The target was an SsgA family protein from Actinomycetes, a regulator of sporulation and cell division.

Target sequence: MPWELREHAGRHYAVLFHYALPDDAWAVELSEAVPAPATGAENPNAAVTHLPGAAFLVALVPDEDPNLHPTVRVYSPDERVVPYEVMRWFMEQVADQVERCRIAFEQGEPEAAE

Starting minibinder, 64 residues: SKYYRLYYMDFESDEDIVENVYRLKEKRSFRKMTLEEVVEEFYDQYEDDVGLTYEELLDLVLSN

Computed backbone of the complex, before any changes:
Amino acid sequence: MPWELREHAGRHYAVLFHYALPDDAWAVELSEAVPAPATGAENPNAAVTHLPGAAFLVALVPDEDPNLHPTVRVYSPDERVVPYEVMRWFMEQVADQVERCRIAFEQGEPEAAE
Amino acid sequence: SKYYRLYYMDFESDEDIVENVYRLKEKRSFRKMTLEEVVEEFYDQYEDDVGLTYEELLDLVLSN
């Protein structure tokens, strides 16, 4: 699954990793997770209990242009309080993606197999 | 499973879909993957946007 889940104080949070083609960057999206539909046609995997919700923080992590730096954008239209532990966890996920992109930059020179 | 994400794409045609699969494969993060692996990643991220089943997408890309 391209997301990670964390429960904190009875609420569920998700960090989604997906590649934003228009931006040439990974998007690392933090949301409050929503309950997955009941197991069936819409949710064939009983192990999936929650899905990513609408993101309120997004880190963009470029992987193509070494002169571009990661950014974090706030997408909440209203005041939002993010628990410290959730923010710390999110930034750890962002840091992991930054490291993966650093490795990809090093391996991008001329068609490296590794 | 369908889920929320910030970035959606509006593909104009089957040709546009194929072009964007190869666009993804050319990125540093995906360059080392096989074409089939990239199709799987593309489907996982853009399933709702393509309007195809995984098998239809794979057949489309592999047949060009």
């Amino acid at each position: 699954m391209p997301w990670e889940l964390r429960e904190h104080a009875g609420r569920h949070y998700a960090v989604l990793f997906h590649y934003a083609l228009p931006d040439d960057a990974w998007a690392v999206e933090l949301s409050e997770a929503v309950p997955a539909p009941a197991t069936g046609a819409e949710n064939p995997n009983a192990a999936v209990t929650h899905l990513p919700g609408a993101a309120f923080l997004v880190a963009l992590v470029p992987d193509e242009d070494p002169n571009l730096h990661p950014t974090v954008r706030v997408y909440s239209p209203d005041e939002r309080v993010v628990p410290y532990e959730v923010m710390r966890w999110f930034m750890e996920q962002v840091a992991d993606q930054v490291e993966r992109c650093r490795i990809a930059f090093e391996q991008g020179e001329p068609e490296a197999a590794e | 499973s369908k889920y929320y994400r910030l970035y959606y794409m509006d593909f104009e045609s089957d040709e546009d879909i194929v072009e964007n699969v190869y666009r993804l494969k050319e990125k540093r993060s995906f360059r080392k993957m096989t074409l089939e692996e990239v199709v799987e990643e593309f489907y996982d991220q853009y399933e709702d946007d393509v309007g195809l089943t995984y098998e239809e997408l794979l057949d489309l890309v592999l047949s060009n």

The site spanned target strands and their adjoining helix and loops, with hydrophobic Tyr19, Leu21 and Trp26 near acidic Asp24, Asp63 and Glu64. The binder met it with an N-terminal loop and its first two helices.

All structures and binding changes were computed by prediction, with nothing measured at the bench. Each mutant was made from, and compared with, the parent sequence, meaning the best design up to that point.

## Mutant 1

Met9Tyr changed a binder loop residue resting on target Leu21. Lys27Glu changed a first-helix lysine that paired with target Asp24 and lay against Tyr19, Leu21 and Glu64. With both, predicted engagement was severely impaired. No reliable pose emerged, plausibly because glutamate brought negative charge to an acidic patch.

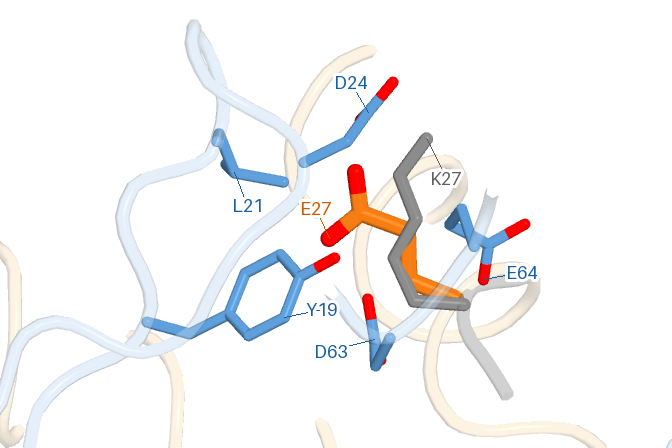
Lys27Glu laid onto the parent pose, with the old side chain gray, the new one orange, and target Tyr19, Leu21, Asp24, Asp63 and Glu64 blue. The close-ups each come from a single predicted structure, whose polar contacts are dashed; only those that persist from model to model count as bonds in the text.

## Mutant 2

Lys27Ile removed the same binder charge, while Ser29His replaced a serine hydrogen-bonded to target Trp26 and Asp63. Against the parent sequence, this mutant lost heavily on predicted affinity. Its placement was uncertain. Isoleucine cannot form a salt bridge, and histidine may have been too large for the serine's niche.

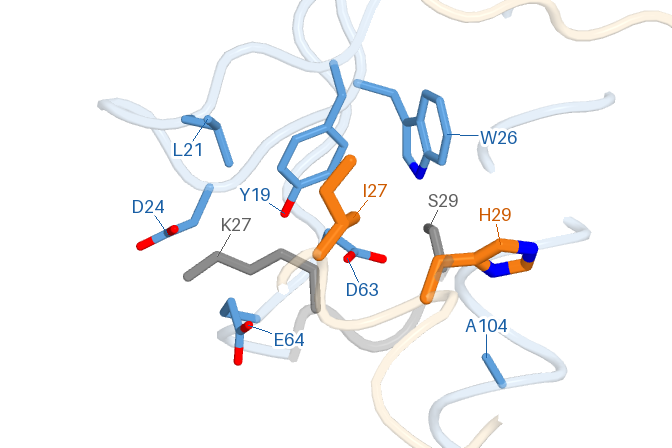
Lys27Ile and Ser29His near target Asp24, Trp26, Asp63 and Glu64.

## Mutant 3

Phe30Leu replaced a first-helix ring lying against target Tyr19 and Trp26. Tyr46Ile replaced a second-helix tyrosine that touched target Leu21 and hydrogen-bonded to the Tyr19 backbone. The modelled complex seemed more loosely bound. In a shifted pose, binder Leu30 kept both partners but Ile46 had no stable contact, suggesting that the tyrosine's reach and hydroxyl mattered.

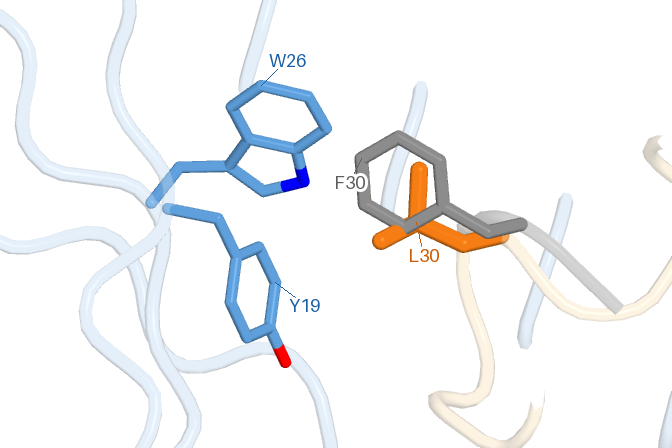
Phe30Leu beside target Tyr19 and Trp26.

## Mutant 4

This mutant combined Glu26Ser, Arg28Tyr and Tyr46Phe. In the binder's first helix, Glu26 had grazed target Glu64, while Arg28 had hydrogen-bonded to it and touched target Phe105. Engagement was expected to suffer greatly. No dependable pose was found. Losing the hydroxyl of binder Tyr46 was one possible cause, though not an isolated one.

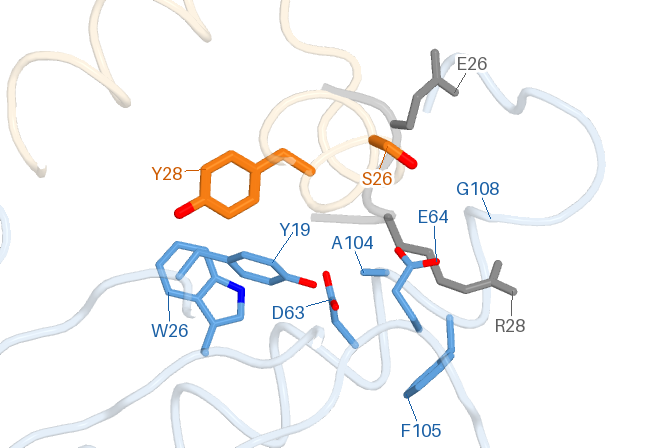
Arg28Tyr and Glu26Ser laid onto the parent pose, near target Glu64 and Phe105.

## Mutant 5

Tyr3Gly and Arg5Asn accompanied Phe30Leu. In the binder's loop, Tyr3 had rested on target Trp3, Leu16 and Pro52, and Arg5 on target His18. The mutant lost to the parent sequence on predicted affinity. The pose moved, Gly3 only brushed target Ala54, and neither Asn5 nor Leu30 held a contact. The smaller side chains probably buried less surface.

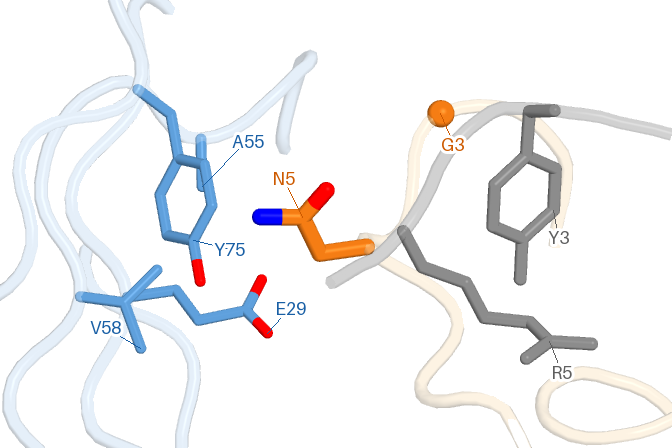
Tyr3Gly and Arg5Asn near target Glu29, Val58 and Tyr75, with the parent laid onto the new pose.

## Mutant 6

Arg28Leu, Phe30Trp and Arg31Lys all fell in the binder's first helix, where Arg31 had hydrogen-bonded to the backbone of target Gly108. The computed complex looked less tightly bound. The binder docked differently, with Leu28 on target Trp26, Trp30 only skimming that residue, and Lys31 on target Pro2. A larger ring at position 30 thus brought no extra packing, though the rearrangement obscured the cause.

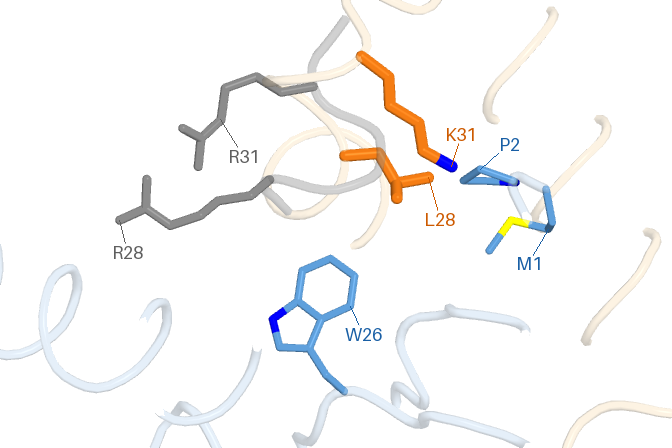
Arg28Leu and Arg31Lys near target Met1, Pro2 and Trp26, with the parent laid onto the new pose.

## Mutant 7

Tyr4Ser removed a binder ring lying along target Pro52, Gly53 and Ala54, and Arg28Trp replaced the arginine beside target Glu64. Predicted engagement was roughly preserved, and the parent sequence was retained. In a shifted pose, Ser4 had no lasting contact, while Trp28 lay against target Met1, Pro2, His18 and Trp26. The new packing may have offset the loss.

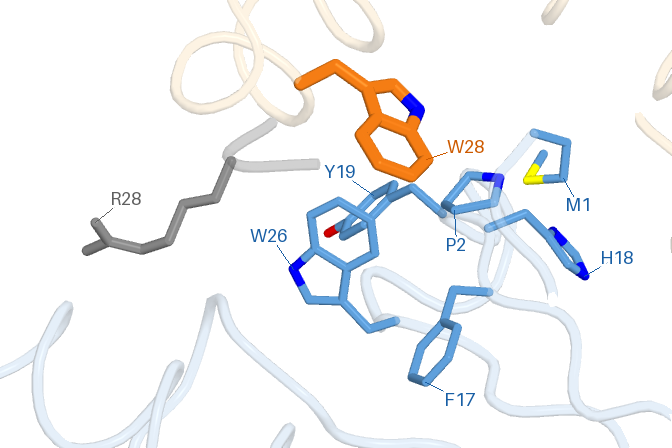
Arg28Trp among target Met1, Pro2, His18 and Trp26, with the parent laid onto the new pose.

## Mutant 8

Arg5Met changed the binder residue on target His18, and Ser29Asp the one bonded to target Trp26 and Asp63. This mutant fell far behind the parent sequence on predicted affinity. As the pose shifted, Met5 reached target Glu29, Val58 and Tyr75, but Asp29 found no stable partner. Repulsion from target Asp63 was a plausible reason.

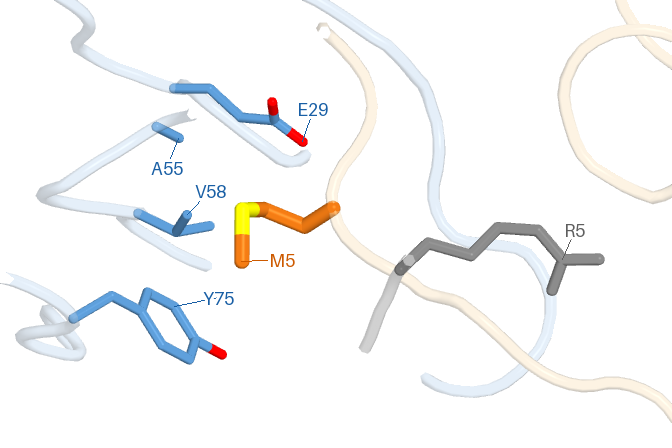
Arg5Met near target Glu29, Val58 and Tyr75, with the parent laid onto the new pose.

## Mutant 9

Leu24Thr, Arg31Lys and Tyr46Leu came together. Binder Leu24 and Tyr46 had contacted target Tyr19 and Leu21 from different helices. The modelled complex seemed much more loosely bound. Its geometry was unresolved, but shortening both side chains may have uncovered that hydrophobic patch.

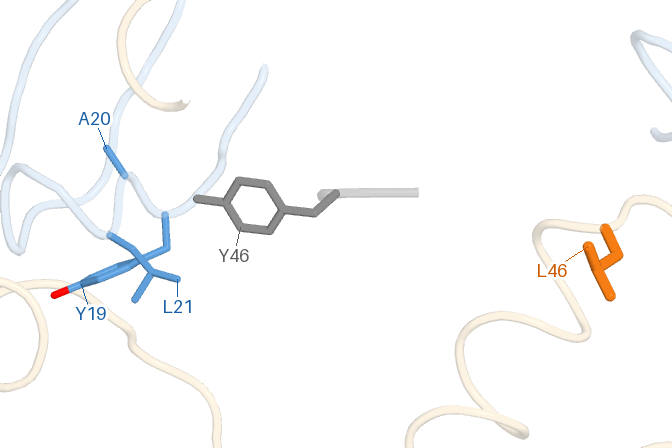
Tyr46Leu laid onto the parent pose, beside target Tyr19, Ala20 and Leu21.

## Mutant 10

Lys27Glu reversed the binder charge facing target Asp24, alongside Arg31Lys and Lys32Ala. Lys32, just past the first helix, had only brushed target Gln107. Engagement was predicted to be greatly impaired. The binder could not be placed reliably, and the resemblance to mutant 1 pointed toward charge repulsion.

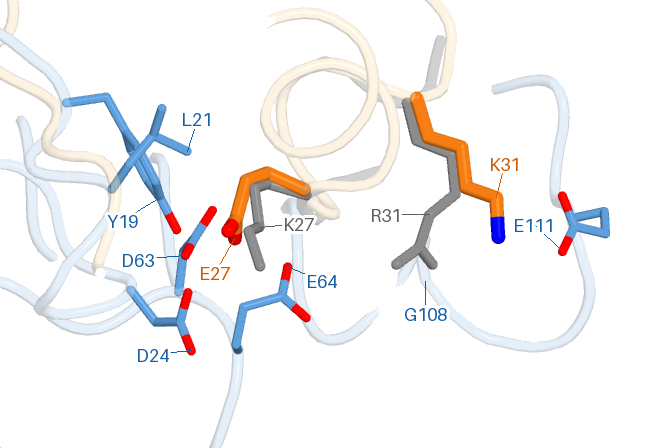
Lys27Glu and Arg31Lys laid onto the parent pose, near target Asp24, Glu64 and Gly108.

## Mutant 11

Gln45Tyr and Tyr46Ile replaced neighbours in the binder's second helix, both hydrogen-bonded to the backbone of target Tyr19. Against the parent sequence, the mutant lost on computed affinity. In a shifted pose, Tyr45 touched target His18 and bonded to the Phe17 backbone, while Ile46 again held nothing steadily. The new bond apparently did not repay those lost.

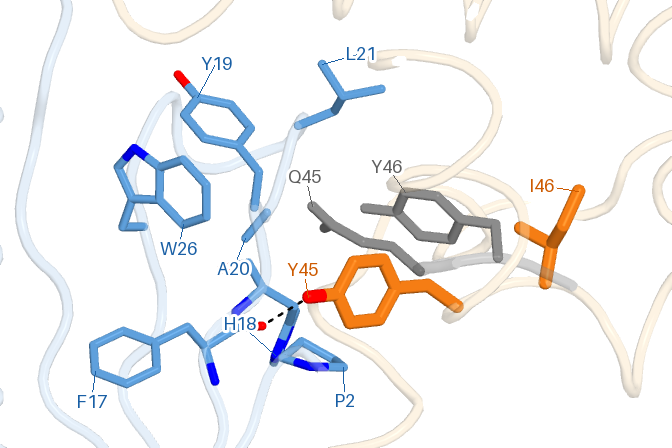
Gln45Tyr and Tyr46Ile near target Phe17, His18, Tyr19 and Leu21.

## Mutant 12

Tyr3Trp enlarged the binder ring on target Trp3, Leu16 and Pro52, and Leu6Met changed a loop residue against target Val58 and Tyr75. The predicted complex seemed about as tightly bound, so neither substitution was kept. Both positions retained their partners and the tryptophan added target Pro2, although binder Arg31 lost its hydrogen bond. Similar hydrophobic side chains seemed able to do the same jobs.

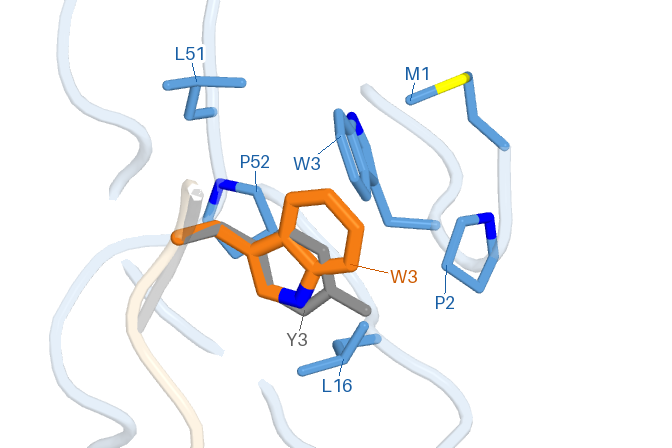
Binder Tyr3Trp among target Pro2, Trp3, Leu16 and Pro52.

## Mutant 13

Ser1Asn, at a binder position with no stable contact, joined Lys27Met and Phe30Leu, both at positions touching target Tyr19. Expected engagement dropped sharply. No trustworthy pose resulted. Methionine resembles lysine in shape but is neutral, so the missing charge may have mattered, as may the missing ring at position 30.

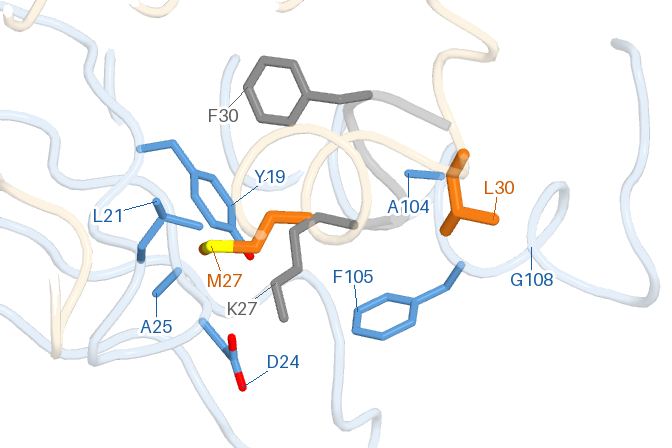
Lys27Met and Phe30Leu laid onto the parent pose, near target Tyr19, Leu21 and Asp24.

## Mutant 14

Tyr3Phe and Tyr46Phe removed binder hydroxyls, and Phe30Ser removed the ring against target Tyr19 and Trp26. The mutant trailed the parent sequence widely on predicted affinity. Its docking was uncertain. Likely costs were the aromatic packing at position 30 and the hydrogen bond from position 46.

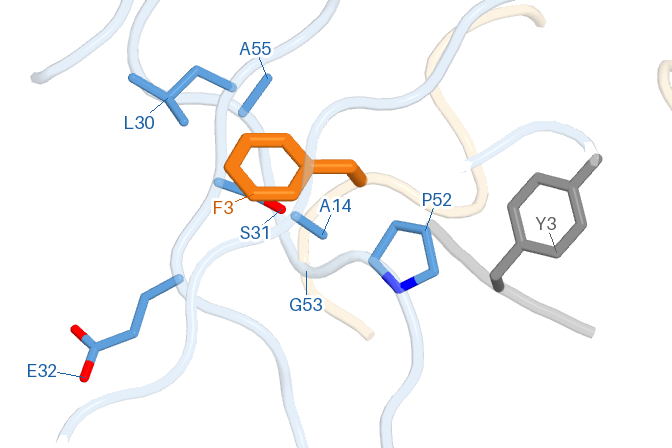
Tyr3Phe laid onto the parent pose, near target Pro52, Gly53 and Ala55.

## Mutant 15

Lys27Asn and Phe30His put polar residues in place of the binder lysine paired with target Asp24 and the phenylalanine on target Tyr19 and Trp26. The modelled complex seemed far looser. Asn27 hydrogen-bonded to target Tyr19 and Asp24, while His30 turned to target Glu64 and Phe105. Hydrogen bonds were apparently a poor exchange for the salt bridge and original packing.

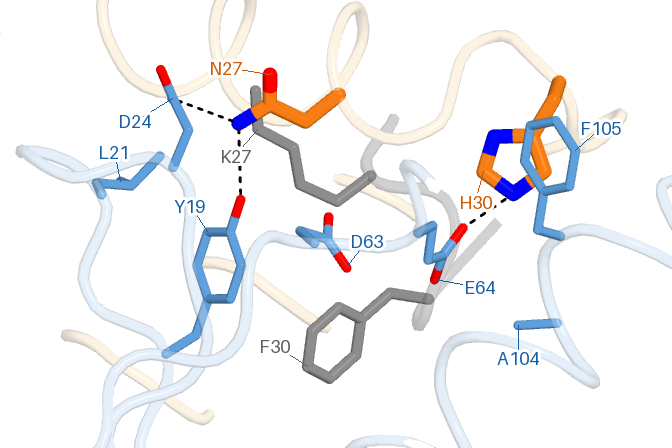
Lys27Asn and Phe30His near target Tyr19, Asp24, Glu64 and Phe105.

## Mutant 16

Tyr4Phe took the hydroxyl from the binder ring beside target Pro52, and Arg28Asn shortened the side chain on target Glu64 and Phe105. Predicted engagement was enhanced, and this mutant became the parent sequence.

The pose shifted, bringing Phe4 onto target Tyr75 and binder Tyr7 onto target Pro22 and Glu29, with a hydrogen bond to the latter. Asn28 only grazed target Tyr19 and Trp26. The benefit may have come from reseating the loop, but neither substitution could be credited alone.

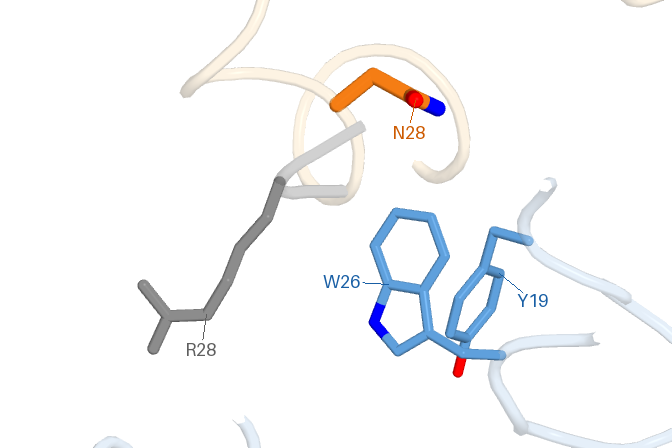
Arg28Asn near target Tyr19 and Trp26, with the previous parent laid onto the new pose.

## Mutant 17

Glu41Asp, Gln45Ile and Tyr46Glu altered the binder's second helix. In the new parent sequence, Glu41 and Gln45 touched target Met1, Gln45 bonded to target His18, and Tyr46 covered target Leu21 and Pro22 while bonding to the Leu21 backbone. The mutant lost badly on predicted affinity. No credible pose remained, perhaps partly because glutamate is ill suited to covering a hydrophobic surface.

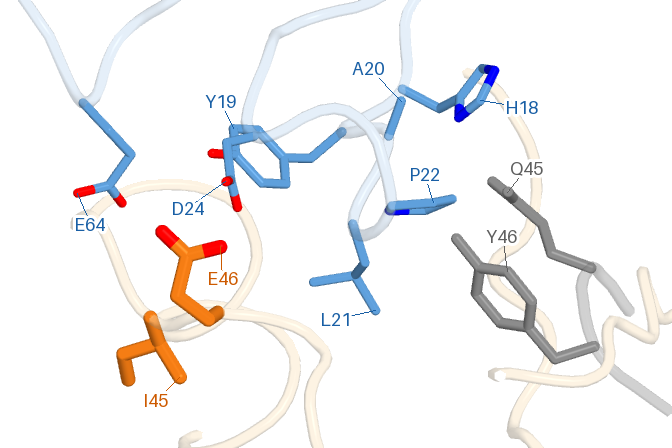
Tyr46Glu and Gln45Ile laid onto the parent pose, near target His18, Leu21 and Pro22.

## Mutant 18

Phe4Tyr restored the hydroxyl to the binder ring now on target Tyr75. Tyr8Leu changed a residue skimming target Pro22, and Met9Pro one resting on target Leu21 and Pro22. The computed complex seemed more tightly bound, and all three substitutions entered the parent sequence.

After another shift, Tyr4 nestled among target Glu29, Val58, Leu60, Arg73 and Tyr75. It hydrogen-bonded to Arg73 and Tyr75, and through its backbone to target His18 and Glu29. Leu8 still skimmed target Pro22, and Pro9 leaned on it. Tyrosine probably suited this partly polar pocket, and proline may have stiffened the loop, but their effects were not separated.

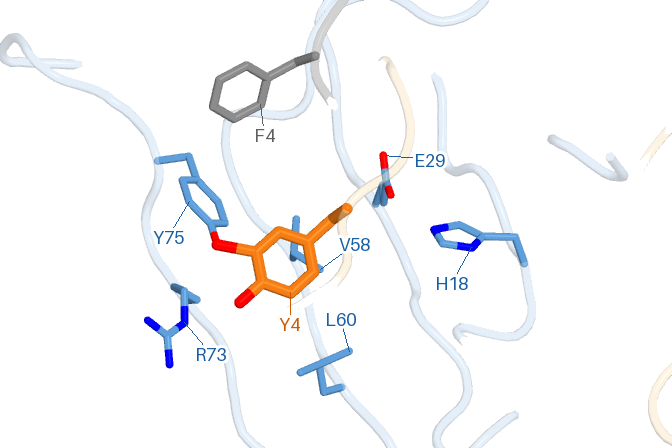
Phe4Tyr among target His18, Glu29, Val58, Leu60, Arg73 and Tyr75, with the previous parent laid onto the new pose.

## Mutant 19

Arg5Lys changed a binder residue on target Pro22. Arg23Ile replaced a first-helix arginine that formed salt bridges with target Asp24 and Glu64 and hydrogen bonds with Tyr19 and the Leu21 backbone. Predicted engagement was severely impaired, and the parent sequence stood. The pose became indeterminate. Since lysine preserves charge, losing the polar network of Arg23 seemed the likelier cause.

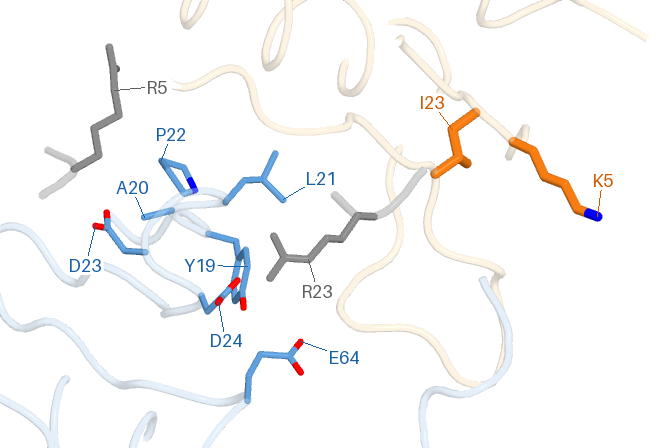
Arg23Ile and Arg5Lys laid onto the parent pose, near target Tyr19, Pro22, Asp24 and Glu64.

## The best design

Mutant 18 was best overall, with a confidently modelled interface and far better predicted binding than the start. It carried Tyr8Leu, Met9Pro and Arg28Asn, position 4 having returned to tyrosine.

Final sequence: SKYYRLYLPDFESDEDIVENVYRLKEKNSFRKMTLEEVVEEFYDQYEDDVGLTYEELLDLVLSN

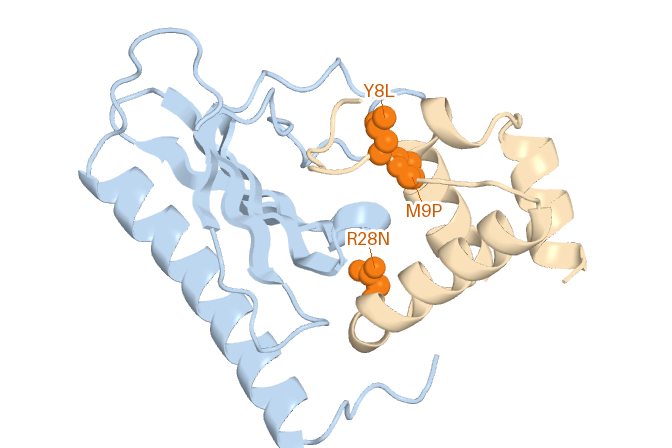
The final complex, with the target pale blue, the binder pale orange and side chains that differ from the start as orange spheres.

## What the target wants

Substitutions always came in groups, so preferences at single positions are inferences. The predictions favored positive side chains at binder positions 23 and 27, facing target Asp24, Asp63 and Glu64. Nearby, they favored hydrophobic cover: binder Leu24 and Phe42 on target Leu21, and binder Phe30 on target Trp26. Position 46 did best as tyrosine, which could both cover target Leu21 and bond to its backbone.

In the binder's loop, the best model placed Tyr4 in the pocket by target Arg73 and Tyr75, Pro9 against target Pro22, and the backbone of residues 6 and 7 against target Asp23. Position 28 did not need arginine, and similar side chains were tolerated at positions 3 and 6 in the starting pose.

The predictions argued against neutral or acidic residues at binder position 27, a hydrophobic one at 23, bulky or acidic replacements for Ser29, and exchanging Phe30 or Tyr46.